Side-chain replacements in a nanobody directed at a ubiquitin-like domain

The target is a ubiquitin-like domain-containing protein from Oscillospiraceae, of which the sequence shown may be one domain. The site consists of neighbouring strands and their surrounding loops.

Target sequence: MVISMKKISVAVTVPALGNIYDFIVPDSLSVAHVQQLMARILCSEYGVQQGAEELSLFDKADGTVLRQECSFRQLGITDGAQLVLM

Starting nanobody: QVQLQESGGGLVQPGGSLRLSCAASGRTSNTLSDSWFRQAPGKEREFVATAKVRGGATFYADSVQGRFTVSRDNAKNTVYLQMNSLKPEDTAVYYCAIVIRLSPRSYEQYWGQGTQVTVSS

Folding the sequences together gives this model.
């Protein structure tokens, strides 16, 4: 029913800022869309000057870059996942 | 059209150190990241460390955090893995891999042949 509206919490390490940030995102959004949202939030909150196409999301556990055209659901990313944005 | 060559593996005693190198050749200008993986006999390949080319950020598997350091010499297209405080469970074939961005949404990954690291007394 609410497949596109299921939300998950992810812990995102951002090395440029030296911190881990929690994001709650719909798991149906593409990685590309989520990256843009994260980049905008981090820029507006912390002044990080980095374009969205320069950033990538990685799965911290297996070291792989997340495919930008896939959603978190398609990649099997679930609640509590640890990611790296860099 | 991209070739990776690992070197620096060998036999070392527990507590020792090794430095692995991975030299990339060919068309590598759009490299996104360099990673190290390892595989012990009869086990699944596991992630060790990743370095992003632009910005130089890194991250590590929990099992090596604080003992291993990945770094990159962009001028030489070479990534290094400094391994300190080595333990017998670090024994494995170590592979480097690079991810090249082909387009905004397309990546390609290349792997080296591996170099053996053996930690034994």
């Amino acid at each position: 029913m609410v497949i596109s509206m299921k939300k998950i919490s992810v812990a995102v390490t951002v090395p440029a800022l030296g911190n881990i940030y929690d994001f709650i995102v719909p798991d149906s959004l593409s990685v590309a869309h989520v990256q843009q949202l994260m980049a905008r939030i981090l820029c507006s909150e912390y002044g990080v000057q980095q374009g969205a196409e320069e950033l990538s999301l990685f799965d911290k556990a297996d070291g792989t870059v997340l495919r930008q055209e896939c959603s978190f659901r398609q990649l099997g990313i679930t609640d509590g996942a640890q990611l790296v944005l860099m | 059209q991209v070739q990776l060559q690992e070197s620096g593996g060998g036999l070392v005693q527990p507590g020792g150190s090794l430095r692995l190198s991975c030299a990339a050749s060919g068309r590598t200008s759009n490299t996104l990241s360099d990673s190290w993986f390892r595989q012990a006999p009869g086990k699944e390949r596991e992630f060790v460390a990743t370095a992003k080319v632009r910005g130089g950020a890194t991250f590590y598997a929990d099992s090596v955090q604080g003992r291993f350091t990945v770094s990159r010499d962009n001028a030489k297209n070479t990534v290094y893995l400094q391994m300190n405080s080595l333990k017998p469970e670090d024994t494995a074939v170590y592979y480097c891999a690079i991810v090249i961005r082909l387009s905004p949404r397309s990546y390609e990954q290349y792997w080296g042949q591996g170099t053996q690291v053996t930690v034994s007394s």

Numbering is sequential along each chain. The target's strands present Ser56, Phe58, Val84 and Met86, while its loops contribute Pro15, Ala16, Gly63, Val65 and polar residues including Glu53, Glu54, Lys60, Gln68 and Glu69. All structures and effects described here are computed, and none has been confirmed by experiment. Each mutant is made from and compared with the reference, the best design up to that point.

The first mutant, K52Y/F59E/R105W, has a strongly negative predicted effect and no reliable pose. In the starting nanobody, CDR2 Lys52 hydrogen-bonds to the backbone of target Glu54 and Met86, and Phe59 rests against target Phe58, Lys60, Gly63, Val84 and Met86. Tyrosine lacks lysine's flexible amine, and glutamate brings charge to a largely nonpolar patch, so either could be responsible. CDR3 Arg105 is only peripheral.

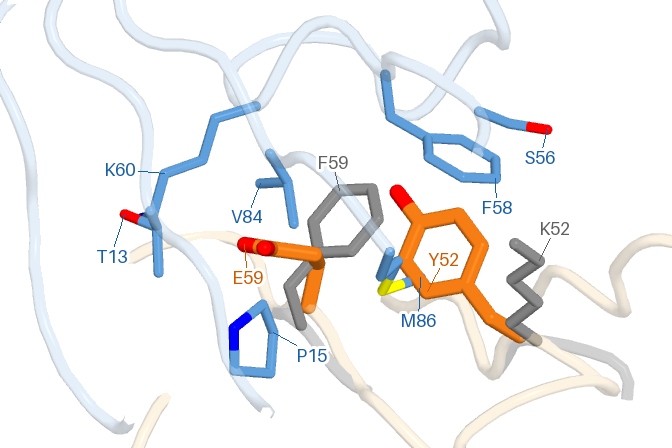
K52Y/F59E on the reference pose near target Phe58, Val84 and Met86, with old side chains gray, new ones orange and target residues blue. Throughout, dashed lines are the polar contacts of just the one model drawn; the description keeps to bonds found in a majority of the models.

L32Y/R101N/Y107L is expected to be a much weaker binder, and its placement is uncertain. CDR1 Leu32 and CDR3 Tyr107 both cover target Val65 in the reference, where Tyr107 also hydrogen-bonds to target Gln68, which Arg101 merely grazes. Altering both partners of the valine may undo this packing.

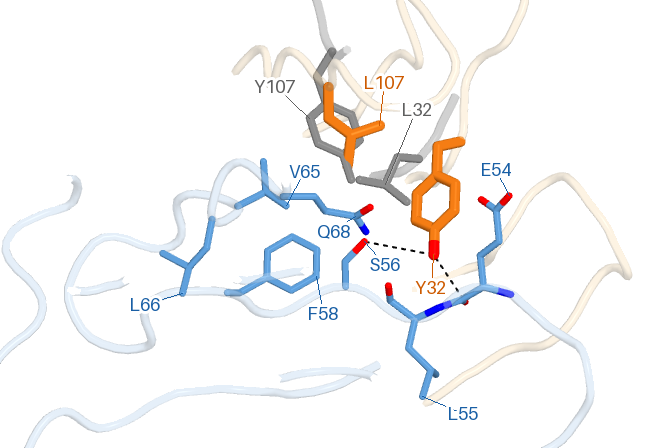
L32Y/Y107L near target Phe58, Val65 and Gln68.

For A57Y/V99I/R105G, the predicted effect is positive, and it becomes the reference. CDR2 Tyr57 keeps the alanine's contacts with target Pro15 and Met86 and reaches Ala16 too. CDR3 Ile99 packs against target Val65, which the shorter valine only brushed, while Gly105 remains marginal. Fuller nonpolar coverage is a plausible cause, although the replacements cannot be credited separately.

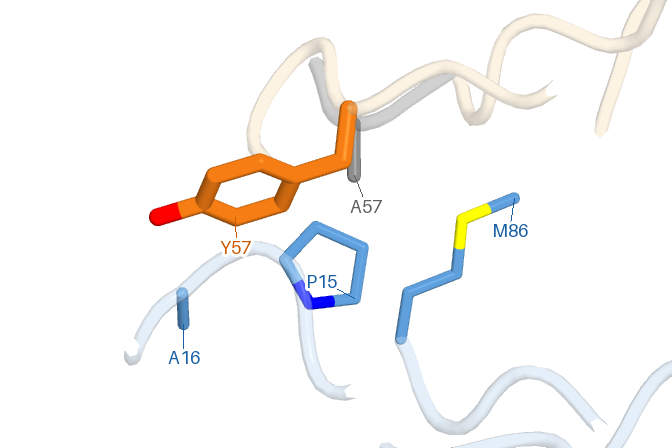
A57Y beside target Pro15, Ala16 and Met86.

D34M/Y57A/L102R has a large negative predicted effect, with no dependable model of the complex. Neither Asp34 nor Leu102 of the binder touches the target consistently. Removing the ring that covers target Pro15, Ala16 and Met86 may contribute, but the starting design holds its pose with Ala57, so this is an incomplete explanation.

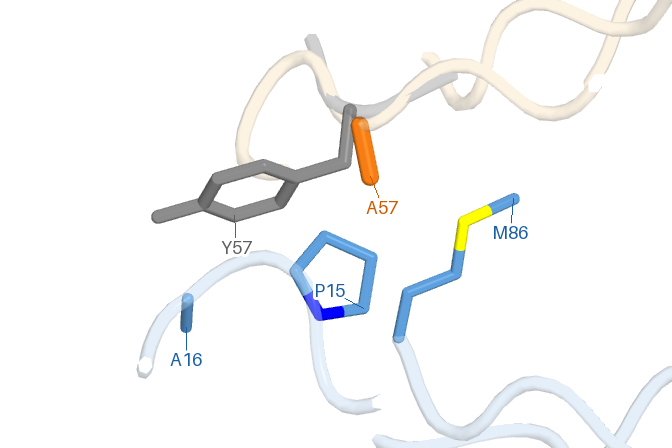
Y57A on the reference pose, beside target Pro15, Ala16 and Met86.

R54N/F59Y/G105Y is also expected to be a far weaker binder and lacks a credible pose. CDR2 Arg54 gives up the charge that pairs with target Glu54, position 59 acquires a hydroxyl in mostly nonpolar surroundings, and a bulky ring replaces glycine near target Gln68. Their individual costs are unresolved.

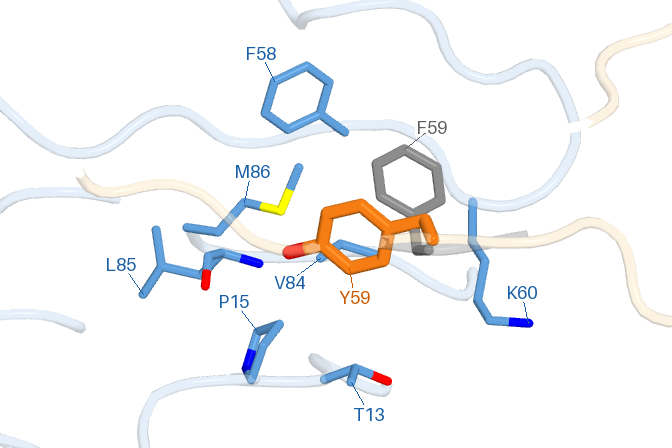
F59Y on the reference pose, among target Phe58, Lys60, Val84 and Met86.

With S33L/R54K, the predicted effect is strongly negative. Lys54 preserves the salt bridge to target Glu54, and CDR1 Leu33 adds target Met86 to the serine's contact with Phe58. However, the nanobody shifts, separating its Leu32 from target Val65 and its Tyr57 from target Met86. Leucine may be too large for position 33.

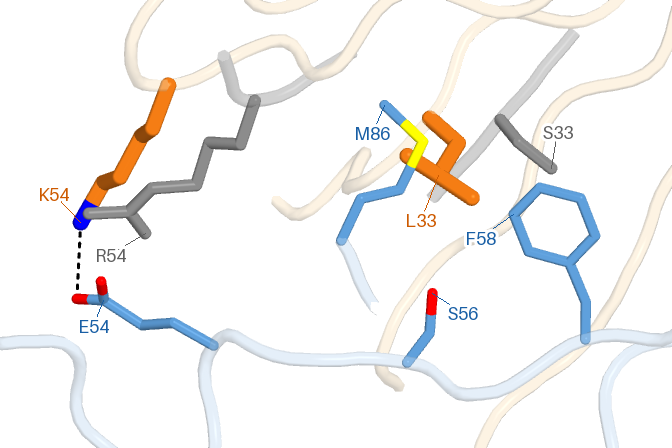
S33L/R54K with target Glu54, Phe58 and Met86.

L32F/T50S/G105D is expected to be a weaker binder. Phe32 retains target Phe58 and Val65 but loses the leucine's contact with Ser56. CDR2 Ser50 lacks threonine's light contacts, and binder Ser33 leaves target Phe58. Asp105 also lies near target Glu69, where like charges probably repel.

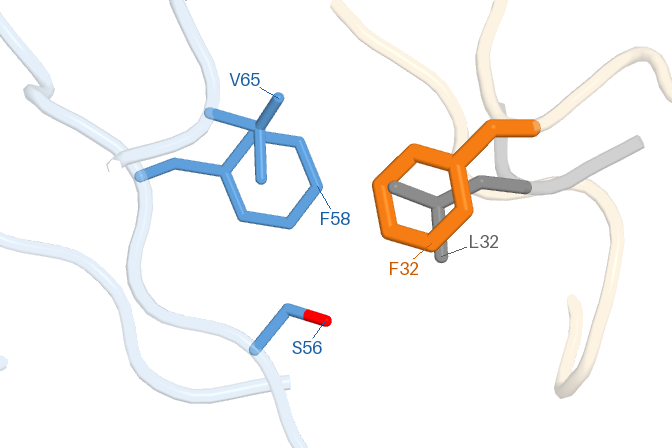
L32F against target Ser56, Phe58 and Val65.

The predicted effect of S33D/R101I/P104T is negative by a wide margin, and no trustworthy pose emerges. Binder Arg101 only skims target Ser56, and Pro104 has no steady partner. The likeliest liability is therefore Asp33, a carboxylate at a position that faces the ring of target Phe58.

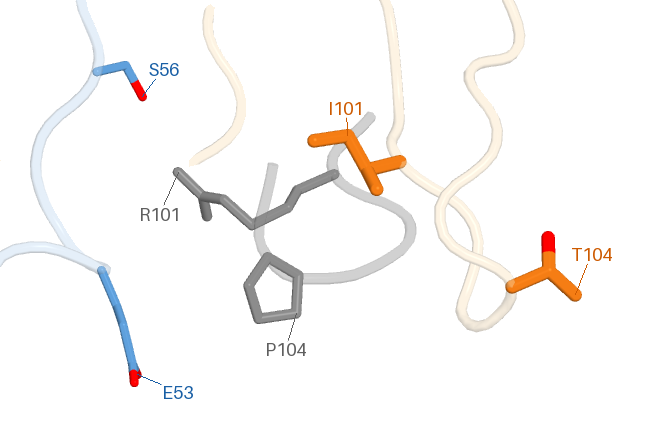
R101I/P104T on the reference pose, near target Glu53 and Ser56.

S33A/P104G is expected to be a stronger binder and is carried forward. Ala33 meets target Phe58 as serine did, without a hydroxyl to accommodate. Gly104 makes slight contact with target Glu69, where proline had no steady contact, and its neighbours gain hydrogen bonds: Gly105 to target Gln68, backbone to backbone, and Ser106 to target Glu69. Removing proline may let CDR3 settle against this loop.

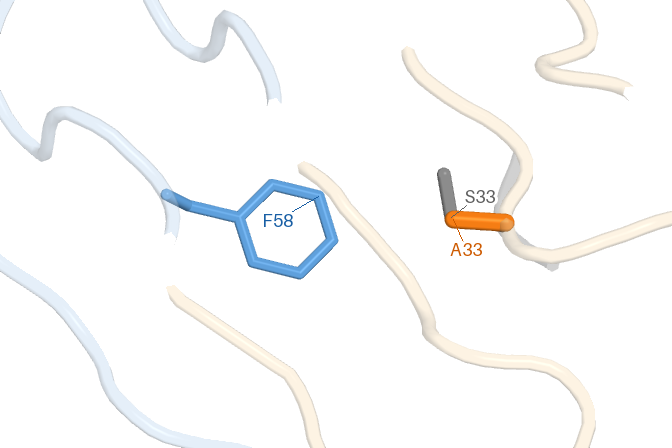
S33A facing target Phe58.

For Y57N/T58N/G105R, the predicted effect is strongly negative and the pose is undetermined. Asparagine is a small, polar substitute for the ring covering target Pro15, Ala16 and Met86, a patch that binder Thr58 only borders. Arginine may also disfavor the conformation that lets Gly105 bond to the backbone of target Gln68.

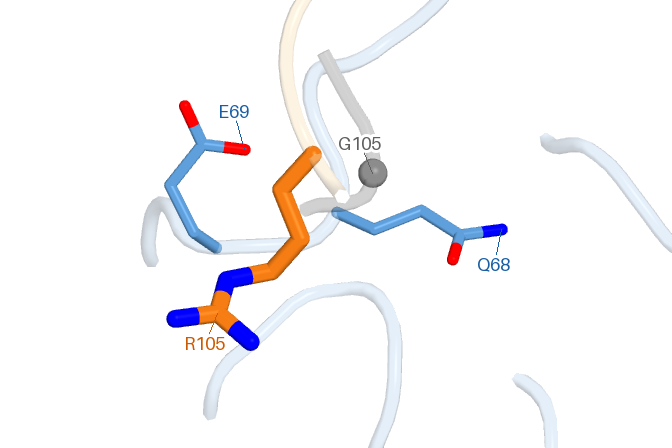
G105R on the reference pose, near target Gln68 and Glu69.

D34M/R54S/G55N has a positive predicted effect and becomes the new reference. Ser54 gives up the arginine's salt bridge, by this stage made with target Glu53, but CDR2 Asn55 hydrogen-bonds to that glutamate, where glycine had no steady contact. Binder Lys52 gains a bond to target Ser56, while Ser106 loses its bond to target Glu69. Neutral hydrogen bonding appears sufficient at this edge. Met34, like the aspartate, has no consistent target partner, leaving its contribution unexplained.

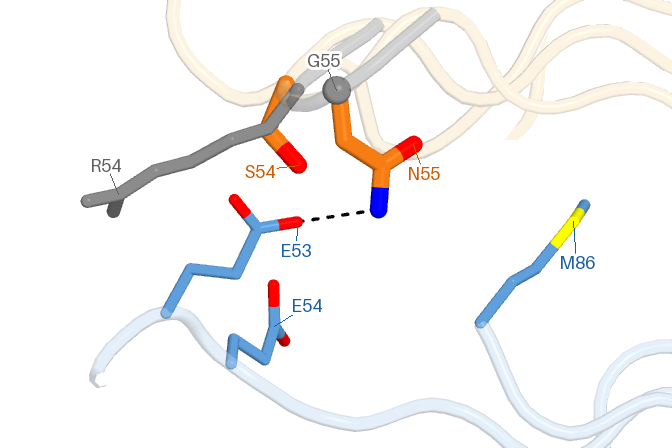
G55N/R54S near target Glu53, Glu54 and Met86.

L32Y/Y57A/G105R is expected to be a much weaker binder. Tyr32 bonds to target Ser56 and touches Phe58 but abandons Val65, and Ala57 retains only target Met86. Arg105 still bonds to target Gln68, although the backbone pairing is gone. Binder Ala33 also loses target Phe58. The new polar contacts apparently cannot repay the lost packing.

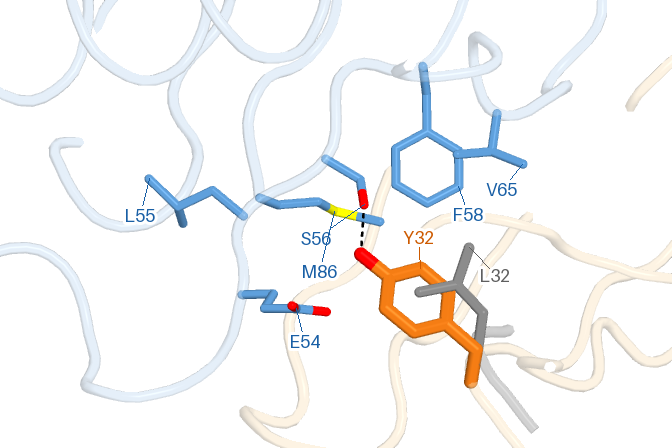
L32Y near target Ser56, Phe58 and Val65.

N55R/F59L has a large negative predicted effect and cannot be placed reliably. Arginine replaces the asparagine bonded to target Glu53, and its length may be unsuitable despite the complementary charge. Leucine keeps position 59 nonpolar but may not span target Phe58, Val84 and Met86 as the flat ring does.

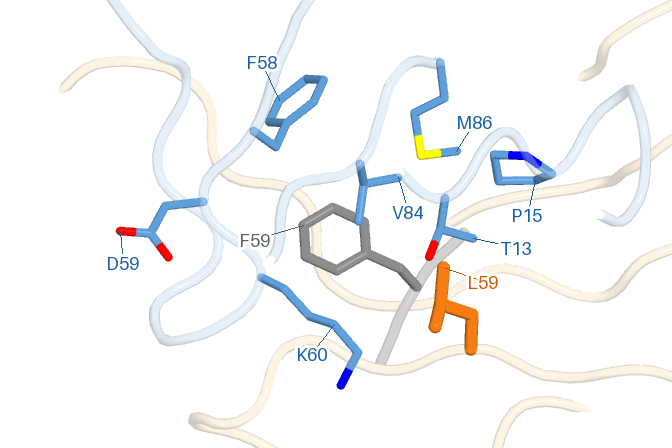
F59L among target Phe58, Lys60, Val84 and Met86.

A far weaker binder is expected from L32H/T50M/K52M. His32 trades target Val65 for Ser56, while Met50 touches target Phe58 as threonine did. Met52 packs against target Phe58 and Met86 but cannot make the lysine's hydrogen bonds, and binder Tyr57 loses target Pro15 and Met86. Position 52 seems to need a donor as well as a long chain.

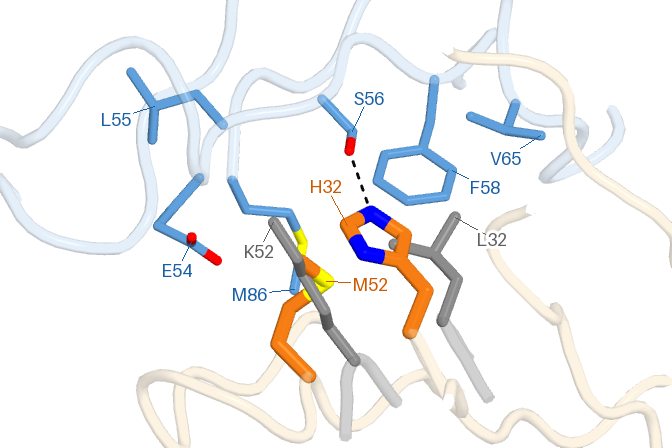
K52M/L32H near target Glu54, Ser56, Val65 and Met86.

The predicted effect of T50S/F59W is likewise strongly negative. Ser50 loses threonine's contact with target Phe58. Trp59 keeps most of the phenylalanine's partners except target Lys60, which also loses its hydrogen bond to the backbone of framework Tyr60 and its salt bridge to framework Asp62. The larger ring may displace that lysine, and new CDR3 bonds to target Gln68 and Glu69 do not compensate.

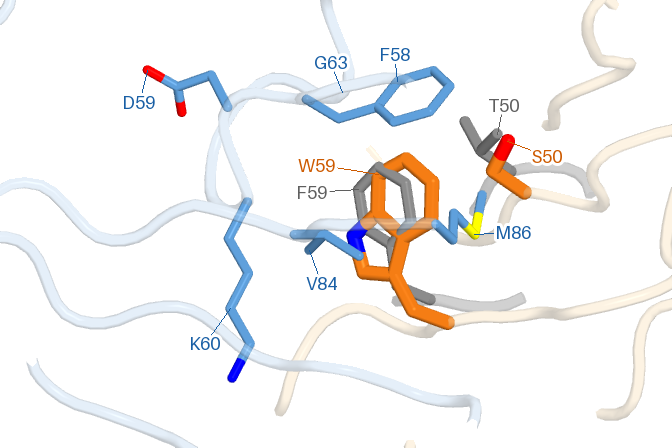
F59W/T50S with target Phe58, Lys60, Val84 and Met86.

N55S/F59I/Y107R is expected to be a much weaker binder. Ser55 no longer reaches target Glu53, and Ile59 touches only target Pro15 and Met86. Arg107 keeps the tyrosine's contact with target Val65 and adds bonds to Ser56 and the backbone of Glu53 and Leu55. The pose shifts, however, and binder Leu32 and Ala33 lose their partners, suggesting that these bonds come at the expense of the central packing.

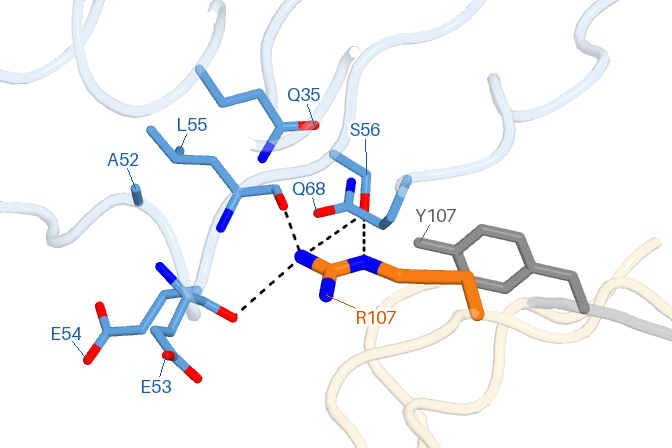
Y107R near target Glu53, Leu55, Ser56 and Gln68.

The best design overall is thus the reference established by D34M/R54S/G55N, which also carries A57Y/V99I/R105G and S33A/P104G. Its interface is modelled with confidence, and it is expected to be a much stronger binder than the starting nanobody.

Final nanobody: QVQLQESGGGLVQPGGSLRLSCAASGRTSNTLAMSWFRQAPGKEREFVATAKVSNGYTFYADSVQGRFTVSRDNAKNTVYLQMNSLKPEDTAVYYCAIIIRLSGGSYEQYWGQGTQVTVSS

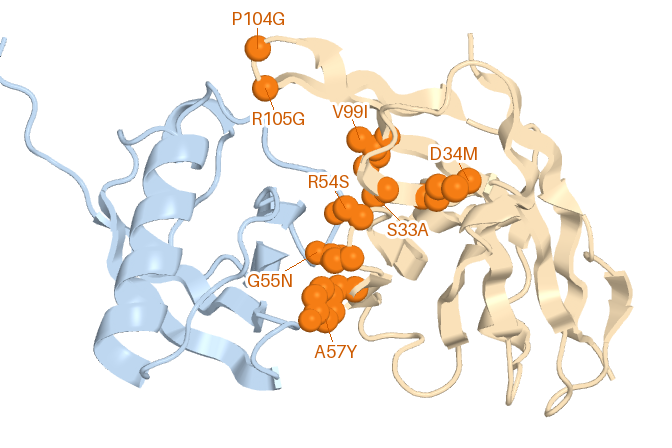
The final complex, with the target pale blue, the binder pale orange and side chains that differ from the start shown as orange spheres.

Because replacements were always combined, preferences at single positions remain inferences. The predictions favor close nonpolar coverage of target Phe58, Val84 and Met86, chiefly by binder Phe59, for which every mutant carrying a substitute fares much worse. They favor small Ala33 and Thr50 beside target Phe58, aromatic Tyr57 over target Pro15 and Ala16, and Leu32, Ile99 and Tyr107 around target Val65.

At the rim, the preferred binder offers hydrogen-bond donors at Lys52 and Asn55, salt bridges from Asp62 to target Lys60 and from Arg101 to target Glu54, and glycines at 104 and 105 beside the target's Gln68 loop. The predictions discourage bulk or charge at binder position 33, rings at 32, an acid near target Glu69, and polar contacts gained by sacrificing nonpolar packing.